Side-chain edits to a nanobody against Listeria SecB

The site on the Listeria preprotein translocase subunit SecB mixes acidic side chains with hydrophobic ones, spread over strands, helices and loops. A binder must cover the greasy parts without stranding the nearby charges away from water. All structures and binding effects here are computed, not measured, and may be mistaken.

Target sequence: MKLELIAMTVNELNMVRVGYDDTKIGSEYSDVEIVEIDLADEGEGYFELIFKTGAQIDDLLYYSASIQAKIVAHEIDNETFESEITENIDEAAMPLFAKASQLLTNLSAEVSPIPQIVLFSANYDDSQD

Starting nanobody: EVQLQASGGGFVQPGGSLRLSCAASGYTISKIHVGWFRQAPGKEREFVSAITNSASGDTYYADSVKGRFTISRDNSKNTVYLQMNSLRAEDTATYYCAPVIGFTGNRFFEVRIYWGQGTQVTVSS

Predicted complex (target, then binder):
């Protein structure tokens, strides 16, 4: 399976100071949703990912974000396309993680007097070469 | 169609044990990370445990279950198990299994695709 990112959209981006009057603190969460799974010509498929995350940084900030990517998959088996997406989900989600990391880190420097590093990464098995 | 289906729940007294099963269809269980989550009525879904797709099969546990629950994988049966020992009333919940992604700061991200109905675990004296 070979992945081609064709679009990426920030659907929601929010950051608030914790403990400032009327500040609402949400739940901690992070998930990736696979949507819009479509087959095209033989060996070609399409899907979208939605990365949603919310968390608190110390006693400083609460953030939430939703990032959506449109992805074309090449060299797929049409019969097993859906399972191949899940088997390759770490690679497929990396652009969304990188975008979220960039946006939330940069936004923290605007919202907080103490800039924060927000980093999302995928887990890879280094035992394979 | 791909699916992870949780089963094996039931009614048990405090201190008892249950083993949950997460059977895969359309997945090869050794190629994905699998996690267990639970949701009690009126509460948000919480992470319970995960096992990675690595050859070593690294395992992770929420603090609330560490030392009582054990996650394992049997590739020949295409199934992940959650052995739950020393059950407490606060373990009462619907348990779900799902693919998970990544590891950032001791967290696993749920991969939300179609997962089956959860399995109910009720711990009551």
């Amino acid at each position: 399976m070979k992945l081609e990112l064709i679009a990426m959209t920030v659907n929601e981006l929010n950051m608030v100071r914790v403990g400032y009057d009327d500040t609402k603190i949400g739940s901690e969460y992070s998930d990736v949703e696979i949507v819009e799974i479509d087959l095209a010509d033989e060996g070609e498929g399409y899907f979208e990912l939605i990365f949603k995350t919310g968390a608190q940084i110390d006693d400083l900030l609460y953030y939430s974000a939703s990032i959506q990517a449109k992805i074309v998959a090449h060299e797929i088996d049409n019969e097993t396309f859906e399972s191949e997406i899940t088997e390759n989900i770490d690679e497929a989600a990396m652009p969304l993680f990188a975008k979220a990391s960039q946006l939330l880190t940069n936004l923290s420097a605007e919202v907080s007097p103490i800039p924060q590093i927000v980093l999302f990464s995928a887990n890879y098995d280094d035992s394979q070469d | 169609e791909v699916q992870l289906q949780a089963s094996g729940g039931g009614f048990v007294q405090p201190g008892g044990s249950l083993r949950l099963s997460c059977a895969a269809s359309g997945y090869t269980i050794s190629k994905i990370h699998v996690g267990w989550f639970r949701q009690a009525p009126g509460k948000e879904r919480e992470f319970v445990s995960a096992i990675t797709n690595s050859a070593s099969g690294d395992t992770y546990y929420a603090d609330s279950v560490k030392g009582r629950f054990t996650i394992s994988r049997d590739n020949s049966k295409n199934t992940v198990y959650l052995q739950m020992n020393s059950l407490r009333a606060e373990d009462t919940a619907t348990y779900y299994c799902a693919p998970v992604i990544g590891f950032t700061g001791n967290r696993f991200f749920e991969v939300r695709i179609y997962w089956g109905q959860g399995t109910q675990v009720t711990v009551s004296s």

Numbering is sequential along each chain. Initially, the binder's CDR3 pairs with the target strand around Val32, while CDR1 lies against the helix bearing target Thr86. Each mutant is made from, and compared with, the best design so far, called the working design.

The first mutant combines Gly102→Lys, Arg107→Val and Tyr114→Lys. The old residues only graze the target, near its Asn123, Tyr29 and Glu82, respectively. The predicted effect is neutral, and the starting design stays. Lys102 forms a backbone hydrogen bond with target Asn123, but neither lysine finds a salt bridge and Val107 has no lasting contact. Positive charge without a partner seems to add little.

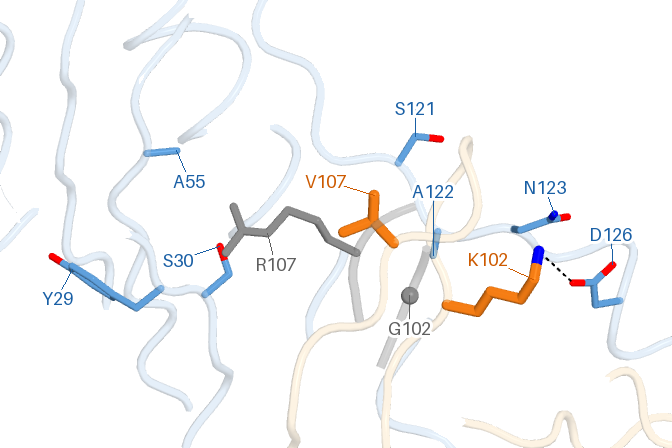
Gly102→Lys and Arg107→Val near target Tyr29, Ser30 and Asn123, with old side chains gray, new ones orange and target residues blue. Here and below, any dashes link polar atoms that lie close in one sampled model; only those that persist from model to model count as bonds in the text.

Ile113→Arg changes a CDR3 residue resting on target Ile34. The result is a predicted gain, and this becomes the working design. Arginine keeps that contact, reaches target Ile37 and forms a salt bridge with target Glu82. It probably suits this border because its stem covers hydrophobic surface while its tip meets the acid.

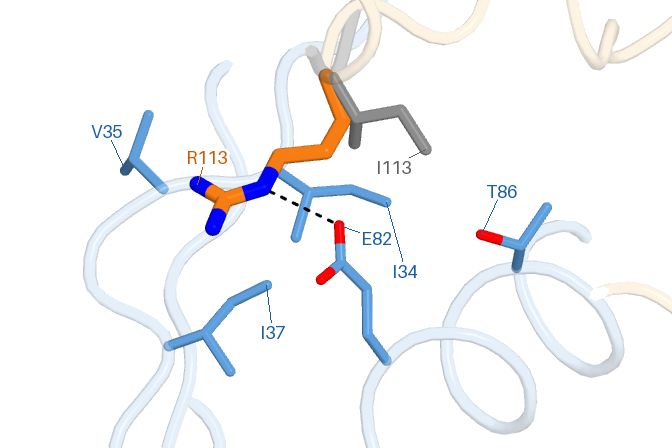
Ile113→Arg with target Ile34, Ile37 and Glu82.

Thr104→Met, Arg112→Leu and Arg113→Tyr come together in CDR3. Thr104 brushes target Ser121, while the arginines pair with target Asp31 and Glu82, respectively. The predicted effect is negative. Leu112 keeps its backbone bonds, Tyr113 hydrogen-bonds to Glu82 and Met104 hardly engages. Losing both salt bridges is the likely cost, though the edits cannot be separated.

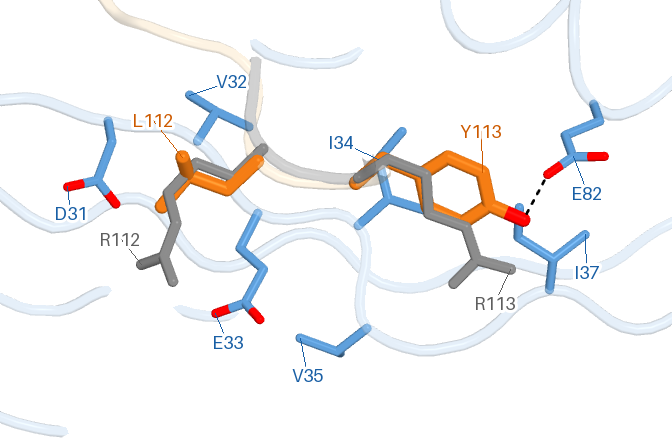
Arg112→Leu and Arg113→Tyr with target Asp31, Ile34 and Glu82.

Val111→Ser alters a CDR3 side chain lying against target Ile34 and Ile89. A predicted loss follows. Serine hydrogen-bonds to the backbone of target Val32 but gives up both isoleucines, and binder Arg112 loses its backbone bond to Val32. Hydrophobic filling between strand and helix appears to be worth more than a polar contact.

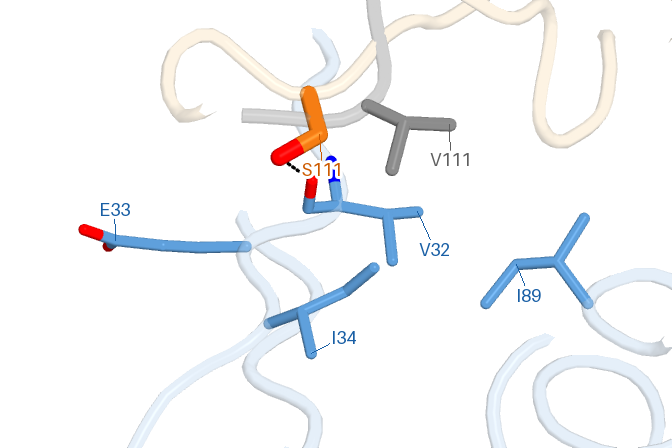
Val111→Ser with target Val32, Ile34 and Ile89.

The next mutant carries Tyr27→Ile, Ser54→Arg and Val111→Trp. Tyr27 in CDR1 touches target Ser83 and hydrogen-bonds to Thr86, Ser54 in CDR2 has no stable partner, and Val111 meets the target isoleucines. The predicted loss is large. Ile27 still touches the helix, and Arg54 only skims the target near Asp125. Trp111 spreads onto target Ile85 and Thr86, while binder Ile32 and Pro99 lose helix contacts. The bulky ring may wedge the partners apart, though it is not tested alone.

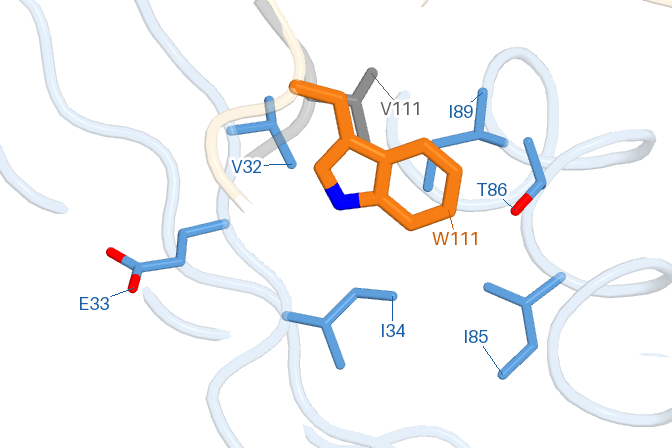
Val111→Trp with target Ile34, Ile85, Thr86 and Ile89.

Gly26→Phe accompanies Phe109→Glu. The CDR1 glycine's backbone bonds to target Ser83, and the CDR3 ring nestles among target Ser30, Phe51, Phe97 and Phe120. The predicted effect is strongly negative, and no reliable binding arrangement emerges. Placing a carboxylate in an aromatic cluster is probably costly, although replacing the glycine could also contribute.

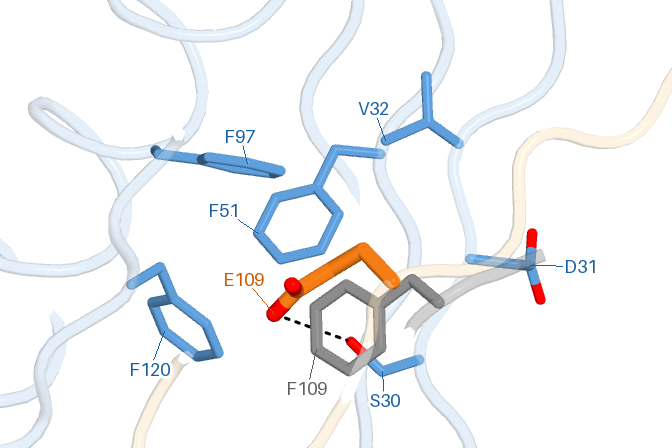
Phe109→Glu with target Phe51, Phe97 and Phe120.

Lys31→Arg is paired with Arg113→Ile. Lys31 in CDR1 leans on target Glu87, and Arg113 bridges to target Glu82. This mutant gives a predicted loss. Arg31 gains a salt bridge to Glu87, while Ile113 keeps nonpolar contacts but cannot pair with Glu82. Given the earlier isolated edit at 113, reversing it is the likelier cause.

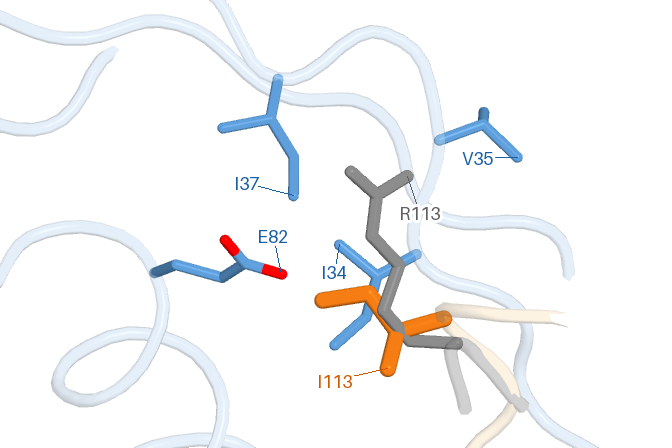
Arg113→Ile with target Ile34, Ile37 and Glu82.

Lys31→Arg appears again, now with Ile101→Val. Lys31 touches target Glu87, and Ile101 in CDR3 contacts target Val32, Ile89, Phe97 and Ala122. The predicted effect is positive, and both edits enter the working design. Arg31 touches Glu87 without a salt bridge here, and Val101 keeps its hydrophobic neighbors except Ala122. The smaller side chain may fit more easily, but the contacts offer no clear explanation.

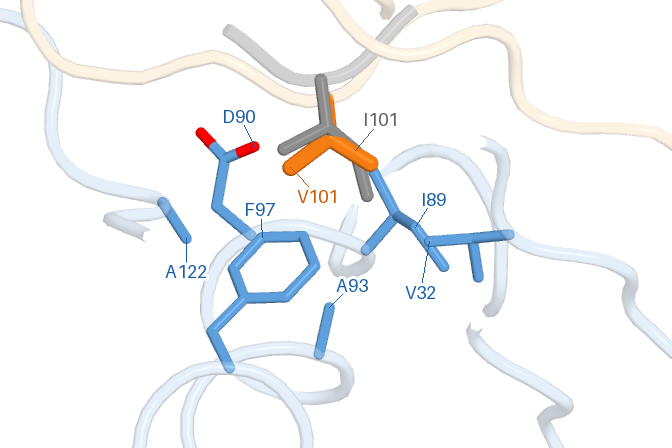
Ile101→Val with target Val32, Ile89, Phe97 and Ala122.

Ile32→Pro replaces a CDR1 residue set against target Thr86 and Glu87. It brings a large predicted loss, and the binder can no longer be placed with confidence. Proline removes the backbone NH and restricts the chain, so it may distort the loop facing the helix.

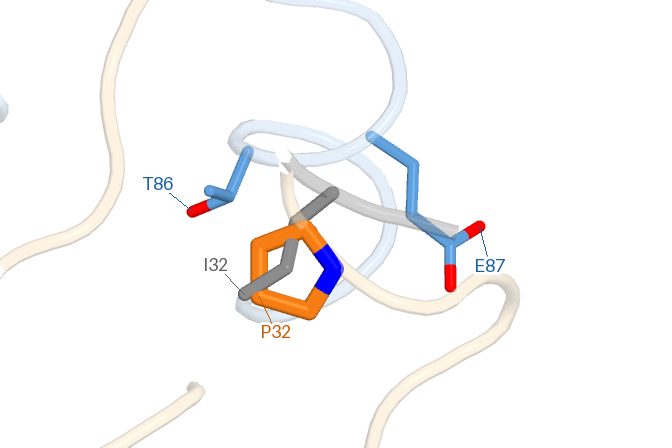
Ile32→Pro near target Thr86 and Glu87, with the mutant overlaid on the earlier design's pose.

Tyr27→Phe and Glu110→Pro are tried together. Tyr27 lies on target Ser83 and Thr86, and Glu110 in CDR3 bonds to target Val32 through its backbone. The pair yields a predicted gain and is carried forward. Phe27 preserves the helix contacts, while Pro110 keeps the backbone bond and touches target Asp31. Binder Arg45 replaces Arg112 as Asp31's salt-bridge partner, and binder Arg31 pairs with target Glu87. Removing an acid beside Asp31 and stiffening CDR3 could both help, but neither edit is isolated.

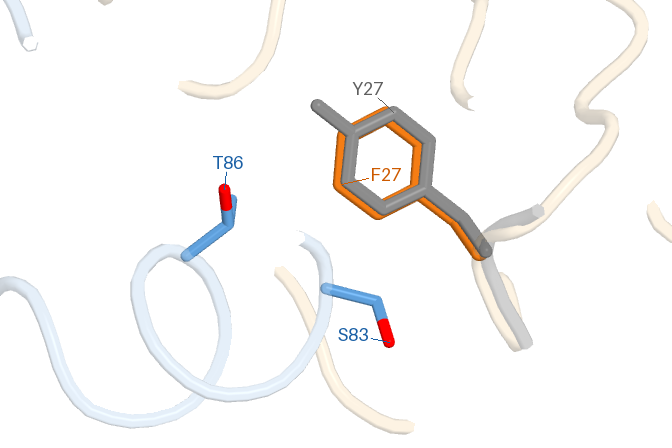
Tyr27→Phe with target Ser83 and Thr86.

Another mutant joins Thr52→Leu in CDR2 with Thr104→Gly and Gly105→Tyr in CDR3. Only Thr104 has a steady contact, a hydrogen bond to the backbone of target Leu119. The predicted effect is positive, so the working design takes all three. Leu52 meets target Tyr124, Tyr105 meets target Ile57, and binder Phe103 extends to target Asp126 and Ser127. The wider coverage plausibly outweighs the lost hydrogen bond, with glycine perhaps letting the loop adjust.

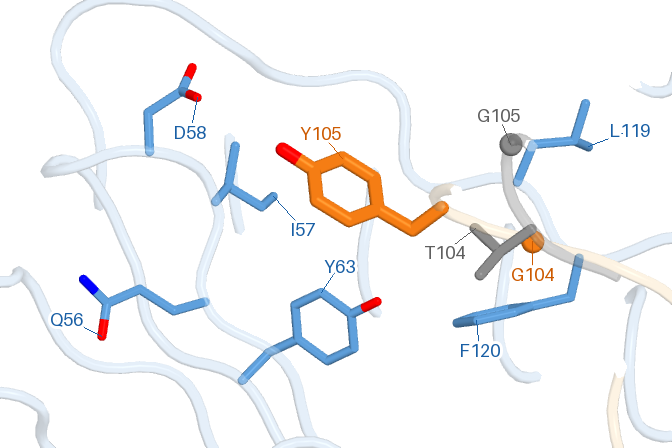
Gly105→Tyr and Thr104→Gly near target Ile57, Leu119 and Phe120, with the old binder overlaid on the new pose.

Phe108→Tyr and Val111→Asn change CDR3 residues touching target Tyr124 and Ile34, respectively. The outcome is a predicted loss. The binder shifts, and its residues 33, 102 and 108 all let go of Tyr124. Asn111 still touches Ile34, but, like serine, it probably suits that hydrophobic spot poorly. The added hydroxyl at 108 may share the blame.

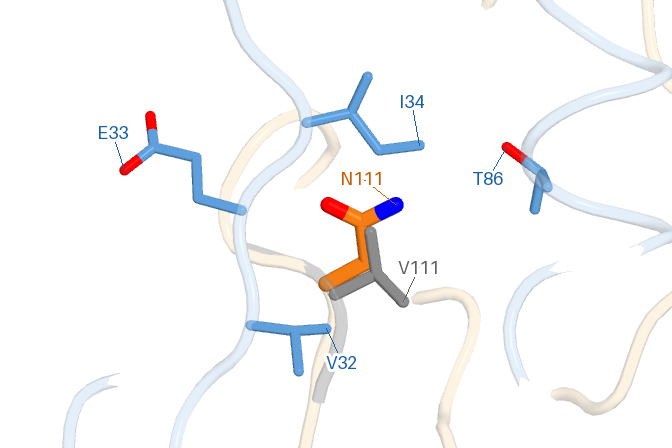
Val111→Asn with target Val32, Ile34 and Thr86.

Pro110→Leu, Arg113→Lys and Tyr114→Leu follow in CDR3. Pro110 pairs with the backbone of target Val32, while Arg113 and Tyr114 both bond to target Glu82. Here the predicted effect is sharply negative. Leu110 adds a backbone bond to target Ser30, but Lys113 and Leu114 make only glancing contacts. Releasing Glu82 probably matters, and in this combination lysine's charge does not reproduce arginine's interactions.

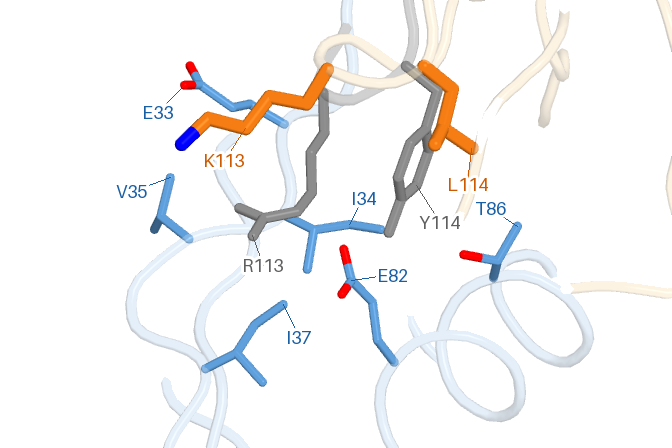
Arg113→Lys and Tyr114→Leu with target Ile34, Ile37 and Glu82.

Thr28→Asn comes with Val101→Trp. Thr28 in CDR1 grazes target Glu87, and Val101 sits among target Val32, Ile89 and Phe97. A large predicted loss results. Asn28 has no lasting contact, and Trp101 leaves Ile89 for target Ser30 and Phe51. The binder moves, and its His33 loses a hydrogen bond to target Asp90. The indole is probably too big for this space.

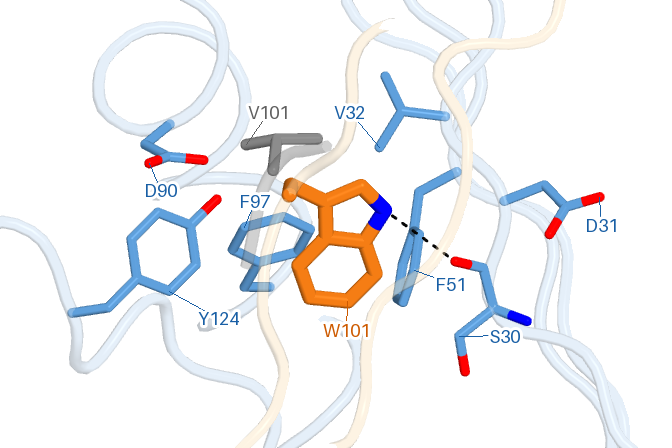
Val101→Trp with target Ser30, Val32, Phe51 and Phe97.

Arg31→Met, Phe108→Tyr and Arg113→Pro make up another mutant. The arginines pair with target Glu87 and Glu82, respectively, and Phe108 touches target Tyr124. The predicted loss is severe, leaving no dependable model of the complex. Neither replacement for arginine can form a salt bridge, and proline may also disturb the neighboring strand pairing.

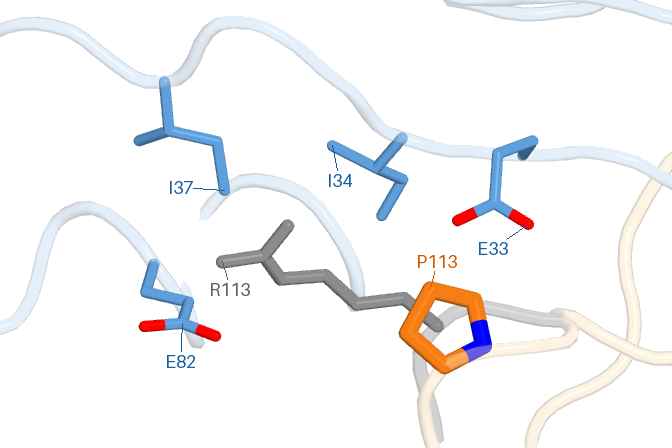
Arg113→Pro near target Ile34, Ile37 and Glu82, with the mutant overlaid on the earlier design's pose.

The best design overall carries Tyr27→Phe, Lys31→Arg, Thr52→Leu, Ile101→Val, Thr104→Gly, Gly105→Tyr, Glu110→Pro and Ile113→Arg. It shows a large predicted gain over the start, and its interface is modelled with confidence.

Final nanobody: EVQLQASGGGFVQPGGSLRLSCAASGFTISRIHVGWFRQAPGKEREFVSAILNSASGDTYYADSVKGRFTISRDNSKNTVYLQMNSLRAEDTATYYCAPVVGFGYNRFFPVRRYWGQGTQVTVSS

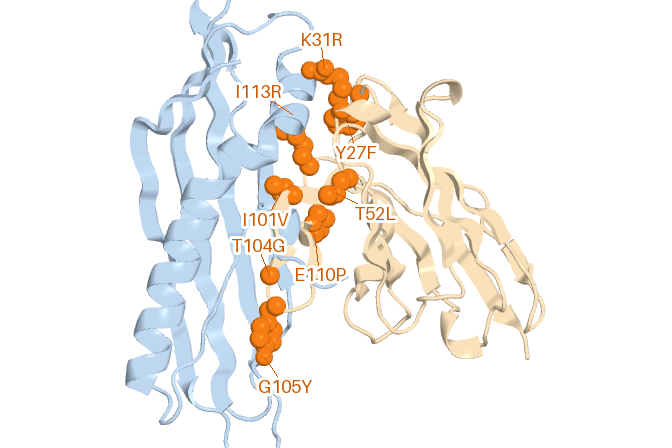
The final complex, with the target pale blue, the binder pale orange and side chains that differ from the start as orange spheres.

The predictions favor a CDR3 that pairs its backbone with the target strand at Val32 and places compact hydrophobic residues at binder positions 101 and 111, with phenylalanine at 109 among the target's aromatic rings. Arginine at 113, facing target Glu82, is the best-supported improvement. With less certainty, they favor binder Arg31 at target Glu87, Tyr114 at Glu82, Phe27 and Ile32 along the helix, proline at 110, Tyr105 on target Ile57, and Leu52 and Phe108 around target Tyr124. They disfavor proline at binder position 32 and polar residues at 111 and, judging from combined edits, tryptophan at 101 or 111, an acid at 109 and giving up the arginine at 113.